Researcher: The target is a ribosomal protein eL8/eL30/eS12/Gadd45 domain-containing protein from Eubacteriales.

Target sequence: MAGTVLNMIGLARRARQVESGDAAVRSAVGRNKVRLIILAEDAAERTRKAFELVAGDAGIPLISYGSKINLGRILNKPSRSVVAIIDDNFARAIVMAMEKGGGKA

Starting minibinder: SEEEAARGALAVAKYLLEIAERDPEALTREALREALSRLTDSERRHYLEGGGEPFFEDLVSLVREAMGSQ

The predicted pose of the binder on its target:
Amino acid sequence: MAGTVLNMIGLARRARQVESGDAAVRSAVGRNKVRLIILAEDAAERTRKAFELVAGDAGIPLISYGSKINLGRILNKPSRSVVAIIDDNFARAIVMAMEKGGGKA
Amino acid sequence: SEEEAARGALAVAKYLLEIAERDPEALTREALREALSRLTDSERRHYLEGGGEPFFEDLVSLVREAMGSQ
């Protein structure tokens, strides 16, 4: 299941339904476009706390998944601490994949 | 264009993911044909030319892993 979530993020990118990086994600949240926030498990604590507040204020679900390197790689970008999913259907599919794989590794 | 291909991919994914949330086993070639019939001719063409078949195959596989029968 761990690989399933990562690959689902990759398909969302192909549909152009992903923003990544601090500035782009904050901008997308401000435009009410974000349906799920994904934080890398190795994101710095300051980044995690910041985006936990952003998500809570906006009522956006937030999950921790993967590493900065793997999130960057699936998005064809440098390492990324934070990723936003724009489309509702992809967001729900990712959450369901996380729940099915609950314990992960 | 790549934009049209991406819009097609999104439309196909939204339709199929909606079906899969109710019944992952309903992700069939017939469901794909219905999803494609909902695109404009231009979107359908660009989607298919832009790697639509691998996109569909990957989506179905991942959805069945994520939502399928245990």
């Amino acid at each position: 299941m761990a690989g399933t979530v990562l690959n689902m993020i990759g398909l969302a990118r192909r549909a152009r339904q992903v923003e990544s990086g601090d500035a782009a994600v904050r901008s997308a949240v401000g435009r009410n476009k974000v349906r799920l926030i994904i934080l890398a498990e190795d994101a710095a604590e300051r980044t995690r706390k910041a985006f936990e507040l952003v998500a809570g204020d906006a009522g956006i679900p937030l999950i921790s998944y993967g590493s900065k390197i793997n999130l960057g790689r699936i998005l064809n970008k440098p390492s990324r601490s934070v990723v936003a999913i724009i489309d509702d259907n992809f967001a729900r599919a990712i959450v369901m994949a996380m729940e099915k794989g609950g314990g992960k590794a | 264009s790549e934009e049209e291909a991406a819009r097609g991919a999104l439309a196909v994914a939204k339709y199929l993911l909606e079906i899969a949330e109710r019944d992952p086993e309903a992700l069939t070639r017939e469901a794909l044909r219905e999803a494609l019939s909902r695109l404009t001719d231009s979107e359908r063409r660009h989607y298919l030319e832009g790697g639509g078949e691998p996109f569909f195959e990957d989506l179905v596989s991942l959805v069945r892993e994520a939502m399928g029968s245990q």

Modeller: Every structure and outcome here is computed by a prediction model, with no binding measurements behind it.

Researcher: The first round makes A13Q and E65D in the binder. What happens?

Modeller: The pair is predicted to weaken binding greatly, and no reliable complex emerges. In the starting design, our reference, A13 on helix 1 rests against the target's F90, while E65 on helix 4 hydrogen bonds to the target's T4 and, through backbone, K100. Glutamine may be too large and polar beside that ring, though the shorter aspartate could also contribute.

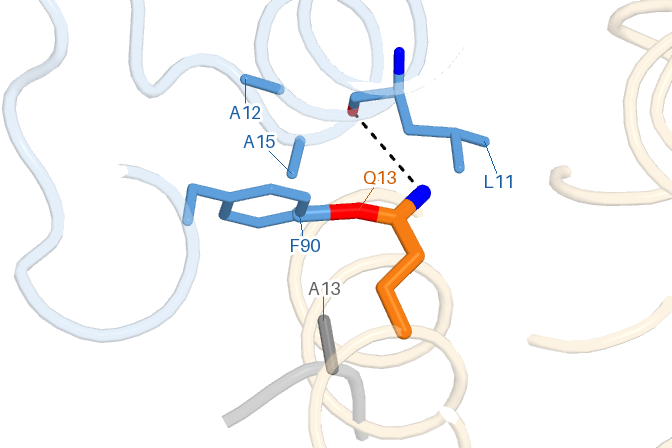
A13Q near target L11, A12, A15 and F90, with the old side chain gray, the new one orange and target residues blue. Dashes in these pictures mark polar contacts in a single prediction; the text follows the consensus of the predictions, so the two can differ.

Researcher: What about E2A with E21A?

Modeller: That is expected to hurt. These helix 1 glutamates form salt bridges with the target's R16 and R92, respectively, and alanine keeps neither. The binder's G68 also loses its backbone hydrogen bond to target K100. Either arginine pairing could account for the cost.

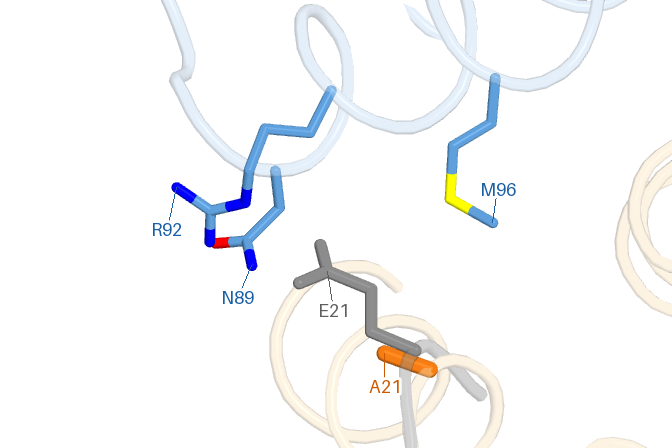
E21A beside target N89, R92 and M96.

Researcher: And L10F with A13M, both on helix 1?

Modeller: Predicted binding weakens sharply, and the binder's placement becomes uncertain. L10 normally lies against the target's Q17 and D87, with A13 against F90. Both replacements are hydrophobic but larger, so crowding is a plausible cause. Position 13 has now grown twice with poor results, though never alone.

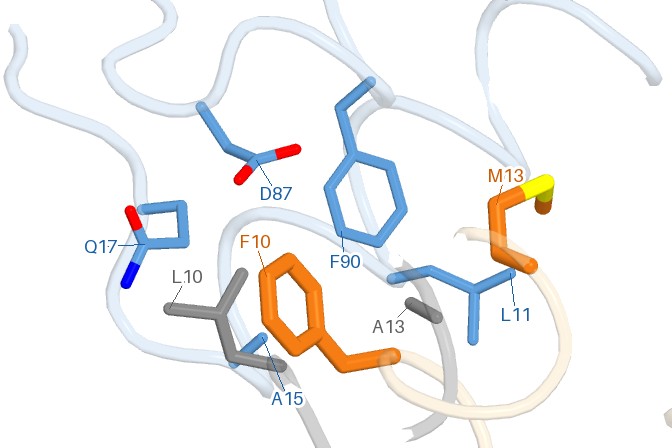
L10F and A13M among target L11, A15, Q17, D87 and F90.

Researcher: How do K14L and Q70R fare?

Modeller: They are expected to hurt badly, leaving no dependable pose. K14 on helix 1 makes a salt bridge to the target's D87 and a hydrogen bond to N89, and leucine can supply neither. Q70, at the binder's tail, only grazes target K100, so I suspect the lost lysine more.

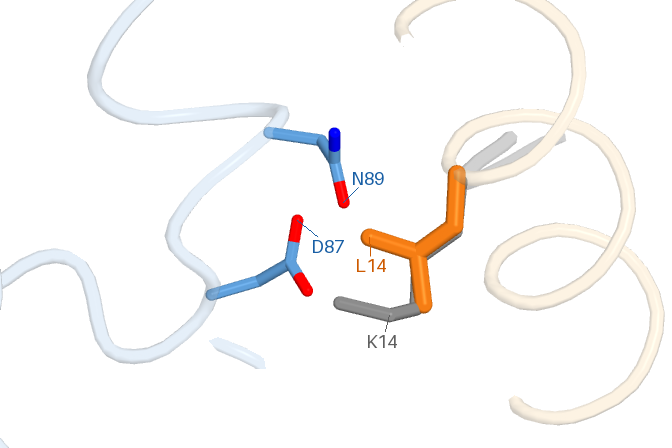
K14L laid onto the earlier design's pose, with target D87 and N89.

Researcher: Suppose the substitutions are E2Q and K14Q.

Modeller: Binding is predicted to be much weaker. Q14 hydrogen bonds to target D87 but gives up the salt bridge and the N89 bond, and Q2 hardly reaches R16. Nearby, the binder's E18 loses its links to target N89 and R92, and E21 sits less closely against R92. Polarity alone apparently cannot replace both charges.

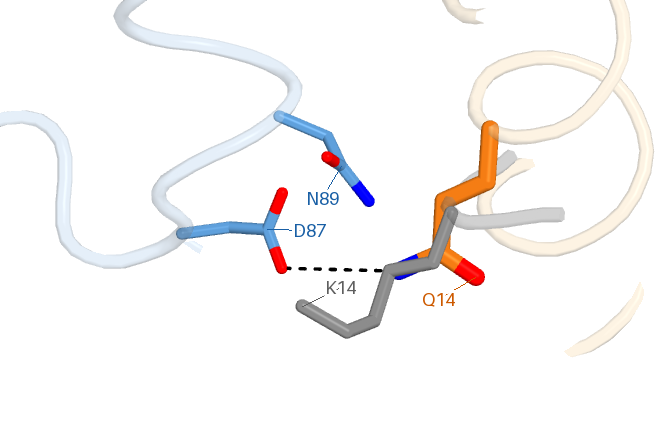
K14Q with target D87 and N89.

Researcher: Next come E4A and M67Y.

Modeller: These are expected to help, and the design carrying both becomes the reference. Position 4 on helix 1 has no lasting contact with the target either way. On helix 4, Y67 lies against the target's A93 and M96, as methionine does. A broad ring may cover that hydrophobic patch better, and alanine may favor the helix, but their effects cannot be separated.

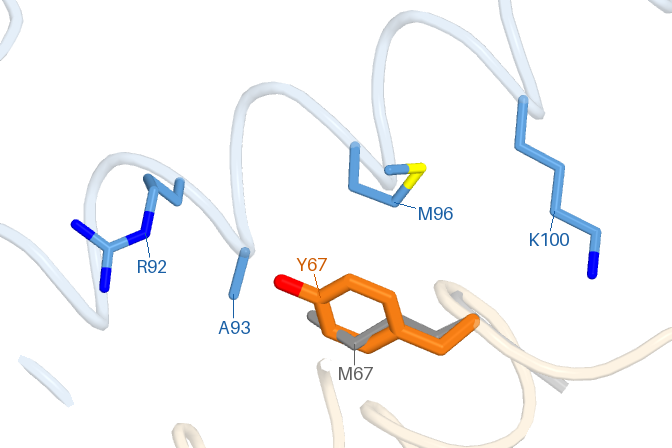
M67Y alongside target R92, A93, M96 and K100.

Researcher: What do G52D and L59F do on helix 4?

Modeller: They are predicted to weaken binding considerably. D52 gains a salt bridge to the target's R14, which glycine only brushes, and F59 meets L11 as leucine does. But the binder's G51 loses its backbone hydrogen bond to R14, D58 leaves L11, and K14 loosens against target N89. The added bulk may shift the binder, outweighing the new charge pair.

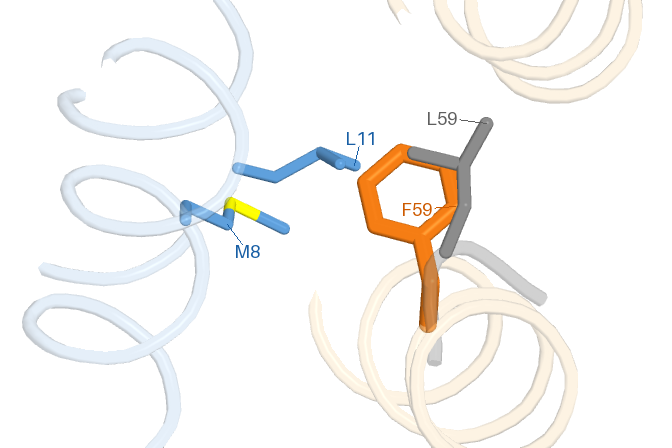
L59F next to target M8 and L11.

Researcher: And A9D together with G68W?

Modeller: The model expects them to hurt severely. D9 on helix 1 still touches the target's A15, but now sets a charge against a methyl group, which probably carries a cost for shedding water. In the loop after helix 4, W68 loses glycine's backbone hydrogen bond to target K100 and finds no stable contact instead.

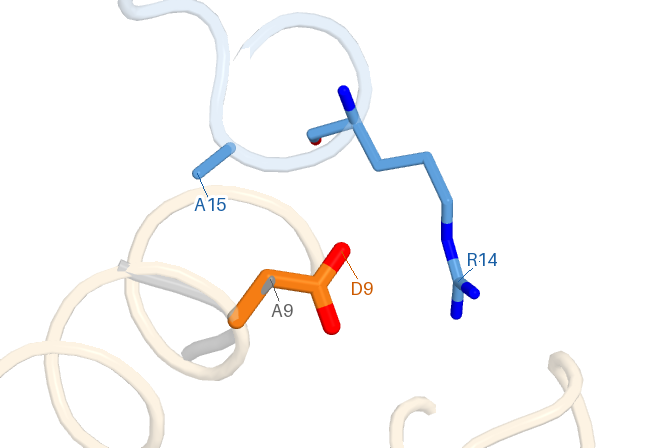
A9D facing target R14 and A15.

Researcher: Where do G50E and Y67K leave us?

Modeller: With far weaker predicted binding. In the reference, G50 at the end of helix 3 makes a backbone hydrogen bond to target R14, which E50 scarcely touches. K67 abandons the target's A93 and M96, and the bond from binder G68 to K100 goes too. Lysine likely suits that patch poorly, since it is hydrophobic and flanked by positive residues.

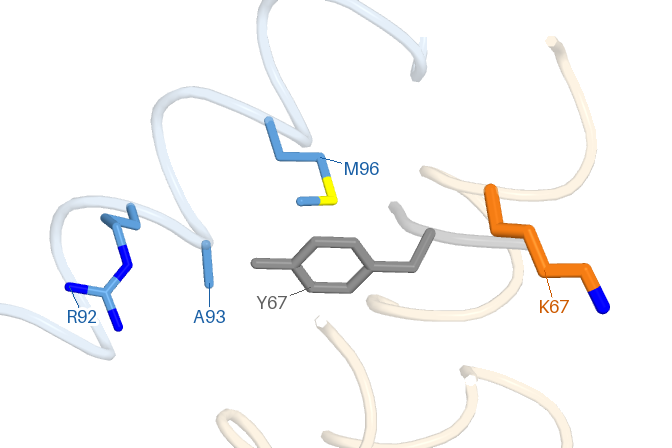
Y67K near target R92, A93 and M96.

Researcher: How about K14H and E65N?

Modeller: That combination is expected to hurt a great deal. H14 stays against target D87 and N89 and hydrogen bonds to D87, but the salt bridge and the N89 bond disappear. N65 keeps the backbone bond to target K100 and adds a bond to T4. Histidine is mostly neutral, so this again suggests that position 14 needs a positive charge.

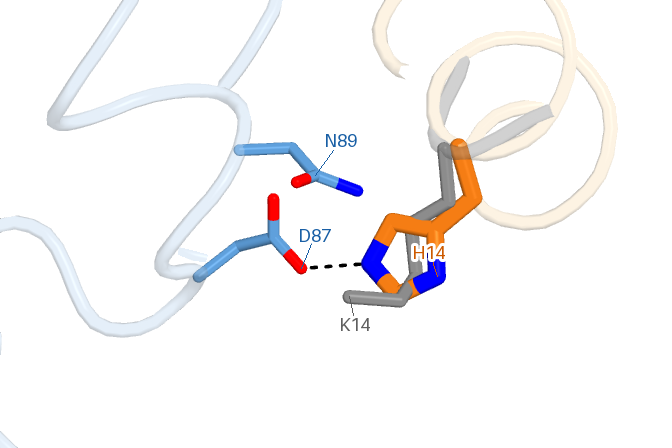
K14H with target D87 and N89.

Researcher: The next round brings E2H and D58E.

Modeller: This pair is predicted to strengthen binding, and both substitutions join the reference. H2 gives up the salt bridge to target R16, while E58 on helix 4 leans on target L11 just as aspartate does. The contacts don't explain the gain, though glutamate is generally the better helix former. The R16 bridge appears dispensable.

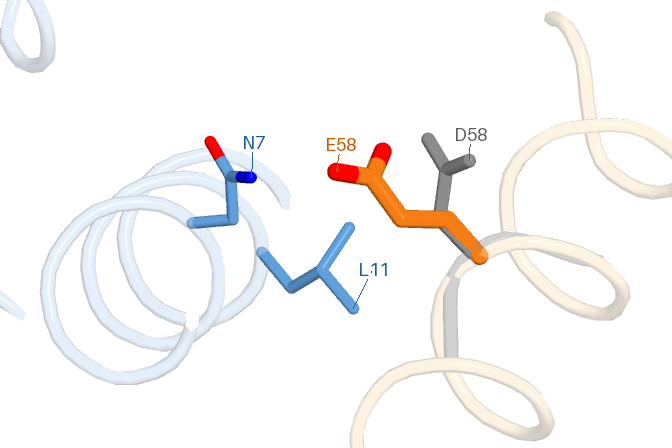
D58E beside target N7 and L11.

Researcher: What is the prediction for K14R with G51W?

Modeller: It is expected to hurt. R14 in the binder keeps the salt bridge to target D87 but loses N89. W51, in the loop before helix 4, rests against the target's R14 in place of glycine's backbone hydrogen bond. Binder E58 gains a salt bridge to that arginine and A6 meets target A15, apparently without making up the difference.

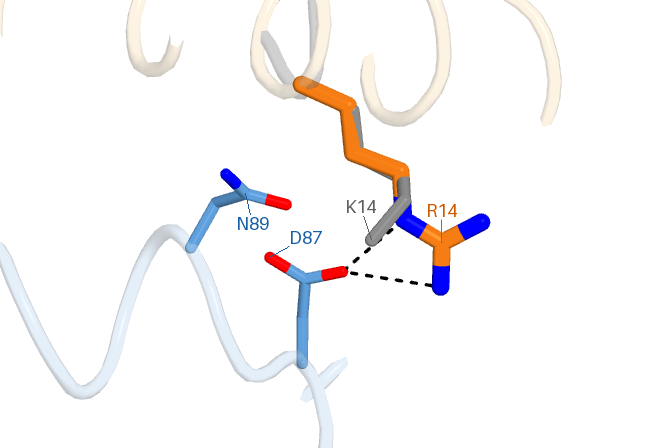
K14R alongside target D87 and N89.

Researcher: And if G51W is paired with L17I?

Modeller: Again, binding is predicted to weaken. On helix 1, I17 keeps leucine's contacts with target N89 and F90 and adds A93, while binder L10 reaches F90. W51 makes the same trade at target R14, with the same E58 salt bridge, and binder E65 loses a hydrogen bond to target T4. The shared tryptophan is the natural suspect.

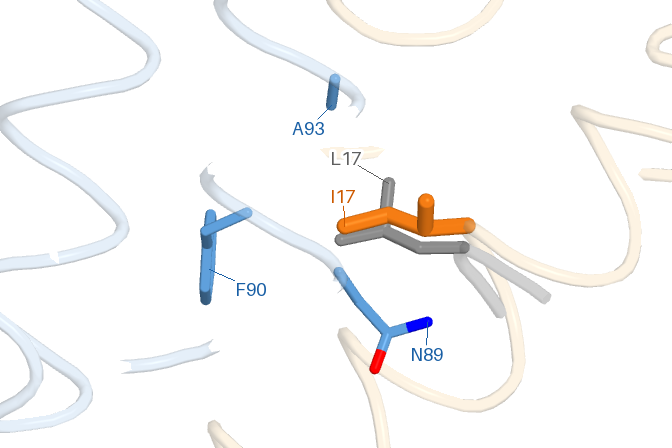
L17I against target N89, F90 and A93.

Researcher: Then what about K14R and L17I together?

Modeller: Predicted binding is essentially unchanged, so the reference stays. The binder's R14 holds the D87 salt bridge and makes a backbone hydrogen bond with target N89. I17 again reaches A93, and binder A6 and L10 gain target A15 and F90, respectively. Arginine seems tolerable here, presumably because it preserves the charge, which points further toward G51W in the previous two rounds.

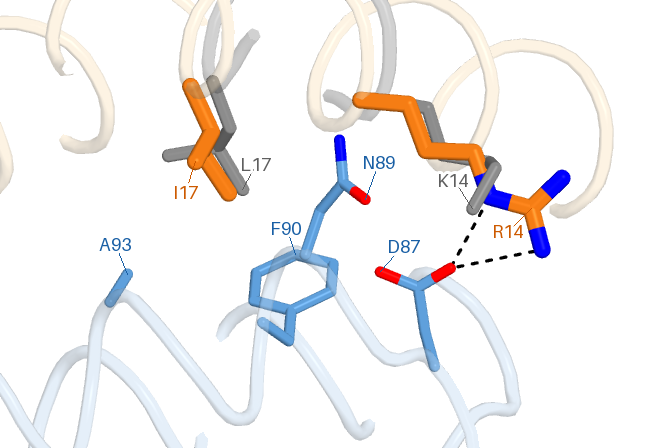
K14R and L17I with target D87, N89, F90 and A93.

Researcher: On helix 4, what comes of F55I and E58L?

Modeller: They are expected to hurt substantially, and the complex can no longer be placed with confidence. In the reference, F55 spans the target's L11 and R14, and E58 borders L11. Isoleucine probably cannot cover both as a flat ring does, and leucine removes a negative charge near the arginine. Either might be responsible.

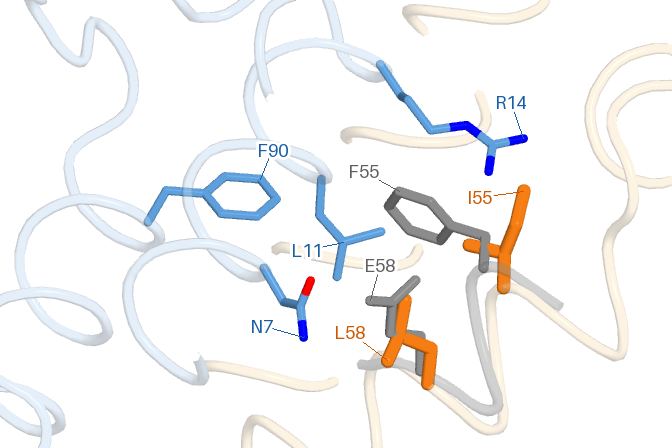
F55I and E58L near target N7, L11, R14 and F90.

Researcher: What if H2E is combined with G51W?

Modeller: A large weakening of binding is predicted. E2 restores the salt bridge to target R16, and E58 pairs with target R14, but W51 again displaces the backbone hydrogen bond. Every design with G51W falls behind, perhaps because the loop needs glycine's freedom to present its backbone. The contacts don't show why this drop is larger.

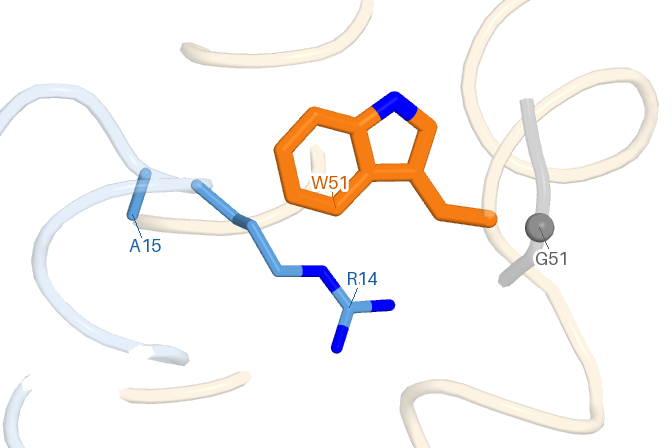
G51W beside target R14 and A15.

Researcher: How does the binder take E58R and Y67E?

Modeller: These are expected to hurt heavily, and no trustworthy pose remains. R58 replaces the glutamate by target L11 and could be repelled by the target's R14. E67 puts a charge where tyrosine covers A93 and M96. With the lysine result, this suggests that position 67 dislikes either charge, though neither appears alone.

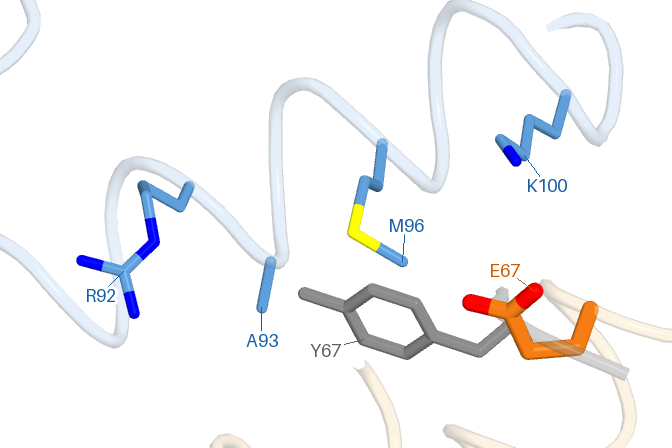
Y67E near target R92, A93, M96 and K100.

Researcher: And L10N with Y67F?

Modeller: The prediction is much weaker binding, with the binder's position unresolved. L10 lies against the target's A15, Q17 and D87, a surface that small, polar asparagine may fill poorly. F67 keeps the ring that faces A93 and M96 and loses only a hydroxyl, so L10N seems the likelier cause, although that is unproven.

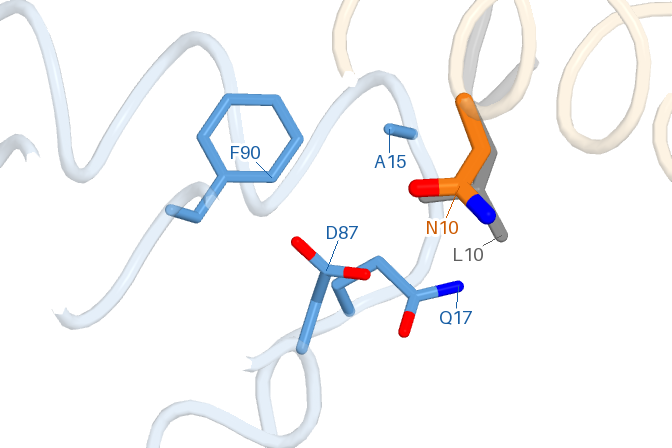
L10N among target A15, Q17, D87 and F90.

Researcher: What happens with L17I and V63L?

Modeller: Together they are predicted to strengthen binding, and both are kept. I17 adds target A93 to N89 and F90, while binder A6 meets A15 and L10 meets F90. On helix 4, L63 just reaches the target's M8 and A93, where valine has no regular contact. The two may fill the hydrophobic centre more snugly. L17I brings no gain with its other partners, so V63L may matter, alone or in combination.

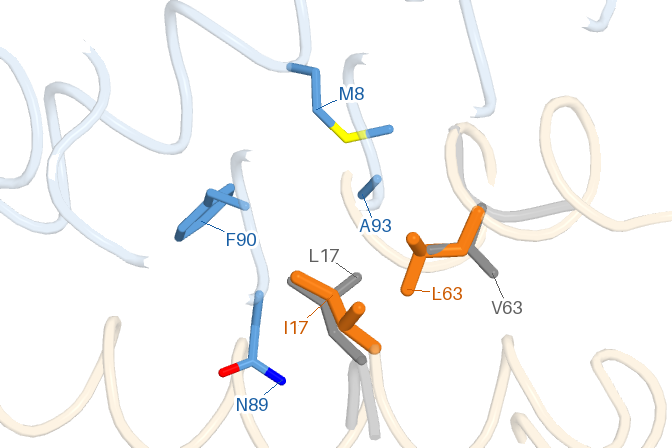
L17I and V63L with target M8, N89, F90 and A93.

Researcher: Which design is best overall?

Modeller: That last one, carrying E2H, E4A, L17I, D58E, V63L and M67Y. It is predicted to bind far more strongly than the start, with a confidently modelled interface.

Final sequence: SHEAAARGALAVAKYLIEIAERDPEALTREALREALSRLTDSERRHYLEGGGEPFFEELVSLLREAYGSQ

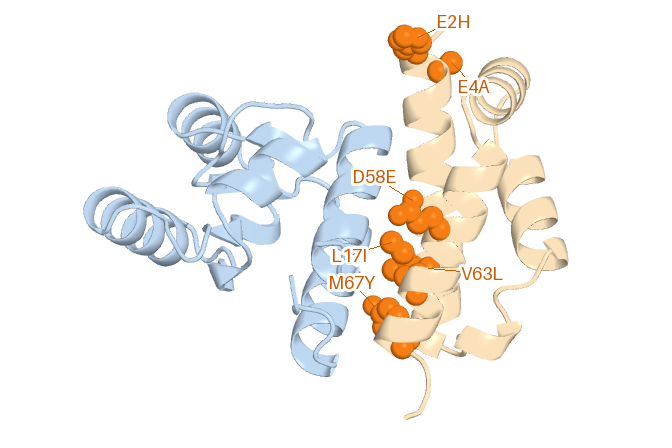
The final complex, target pale blue and binder pale orange, with side chains that differ from the start as orange spheres.

Researcher: So what does this target want from a binder?

Modeller: The predictions favor a closely fitted hydrophobic face on helices 1 and 4, though paired substitutions make each position's role an inference. Helix 1 does best with small alanines at 9 and 13 facing target A15 and F90, leucine at 10, and isoleucine at 17 reaching A93. Helix 4 sets F55, L59 and L62 around target L11, with leucine at 63 and tyrosine at 67 toward A93 and M96.

At the rim, they favor a positive residue at binder position 14 for target D87, glutamate at 21 for R92, and glutamate at 58. Glycines at 50, 51 and 68 preserve backbone hydrogen bonds to target R14 and K100.

They argue against extra bulk at 10, 13 or 59, a small polar residue at 10, charge at 9 or 67, a neutral residue at 14, and replacing those glycines. An added salt bridge is not expected to help if it costs a backbone bond or the close fit.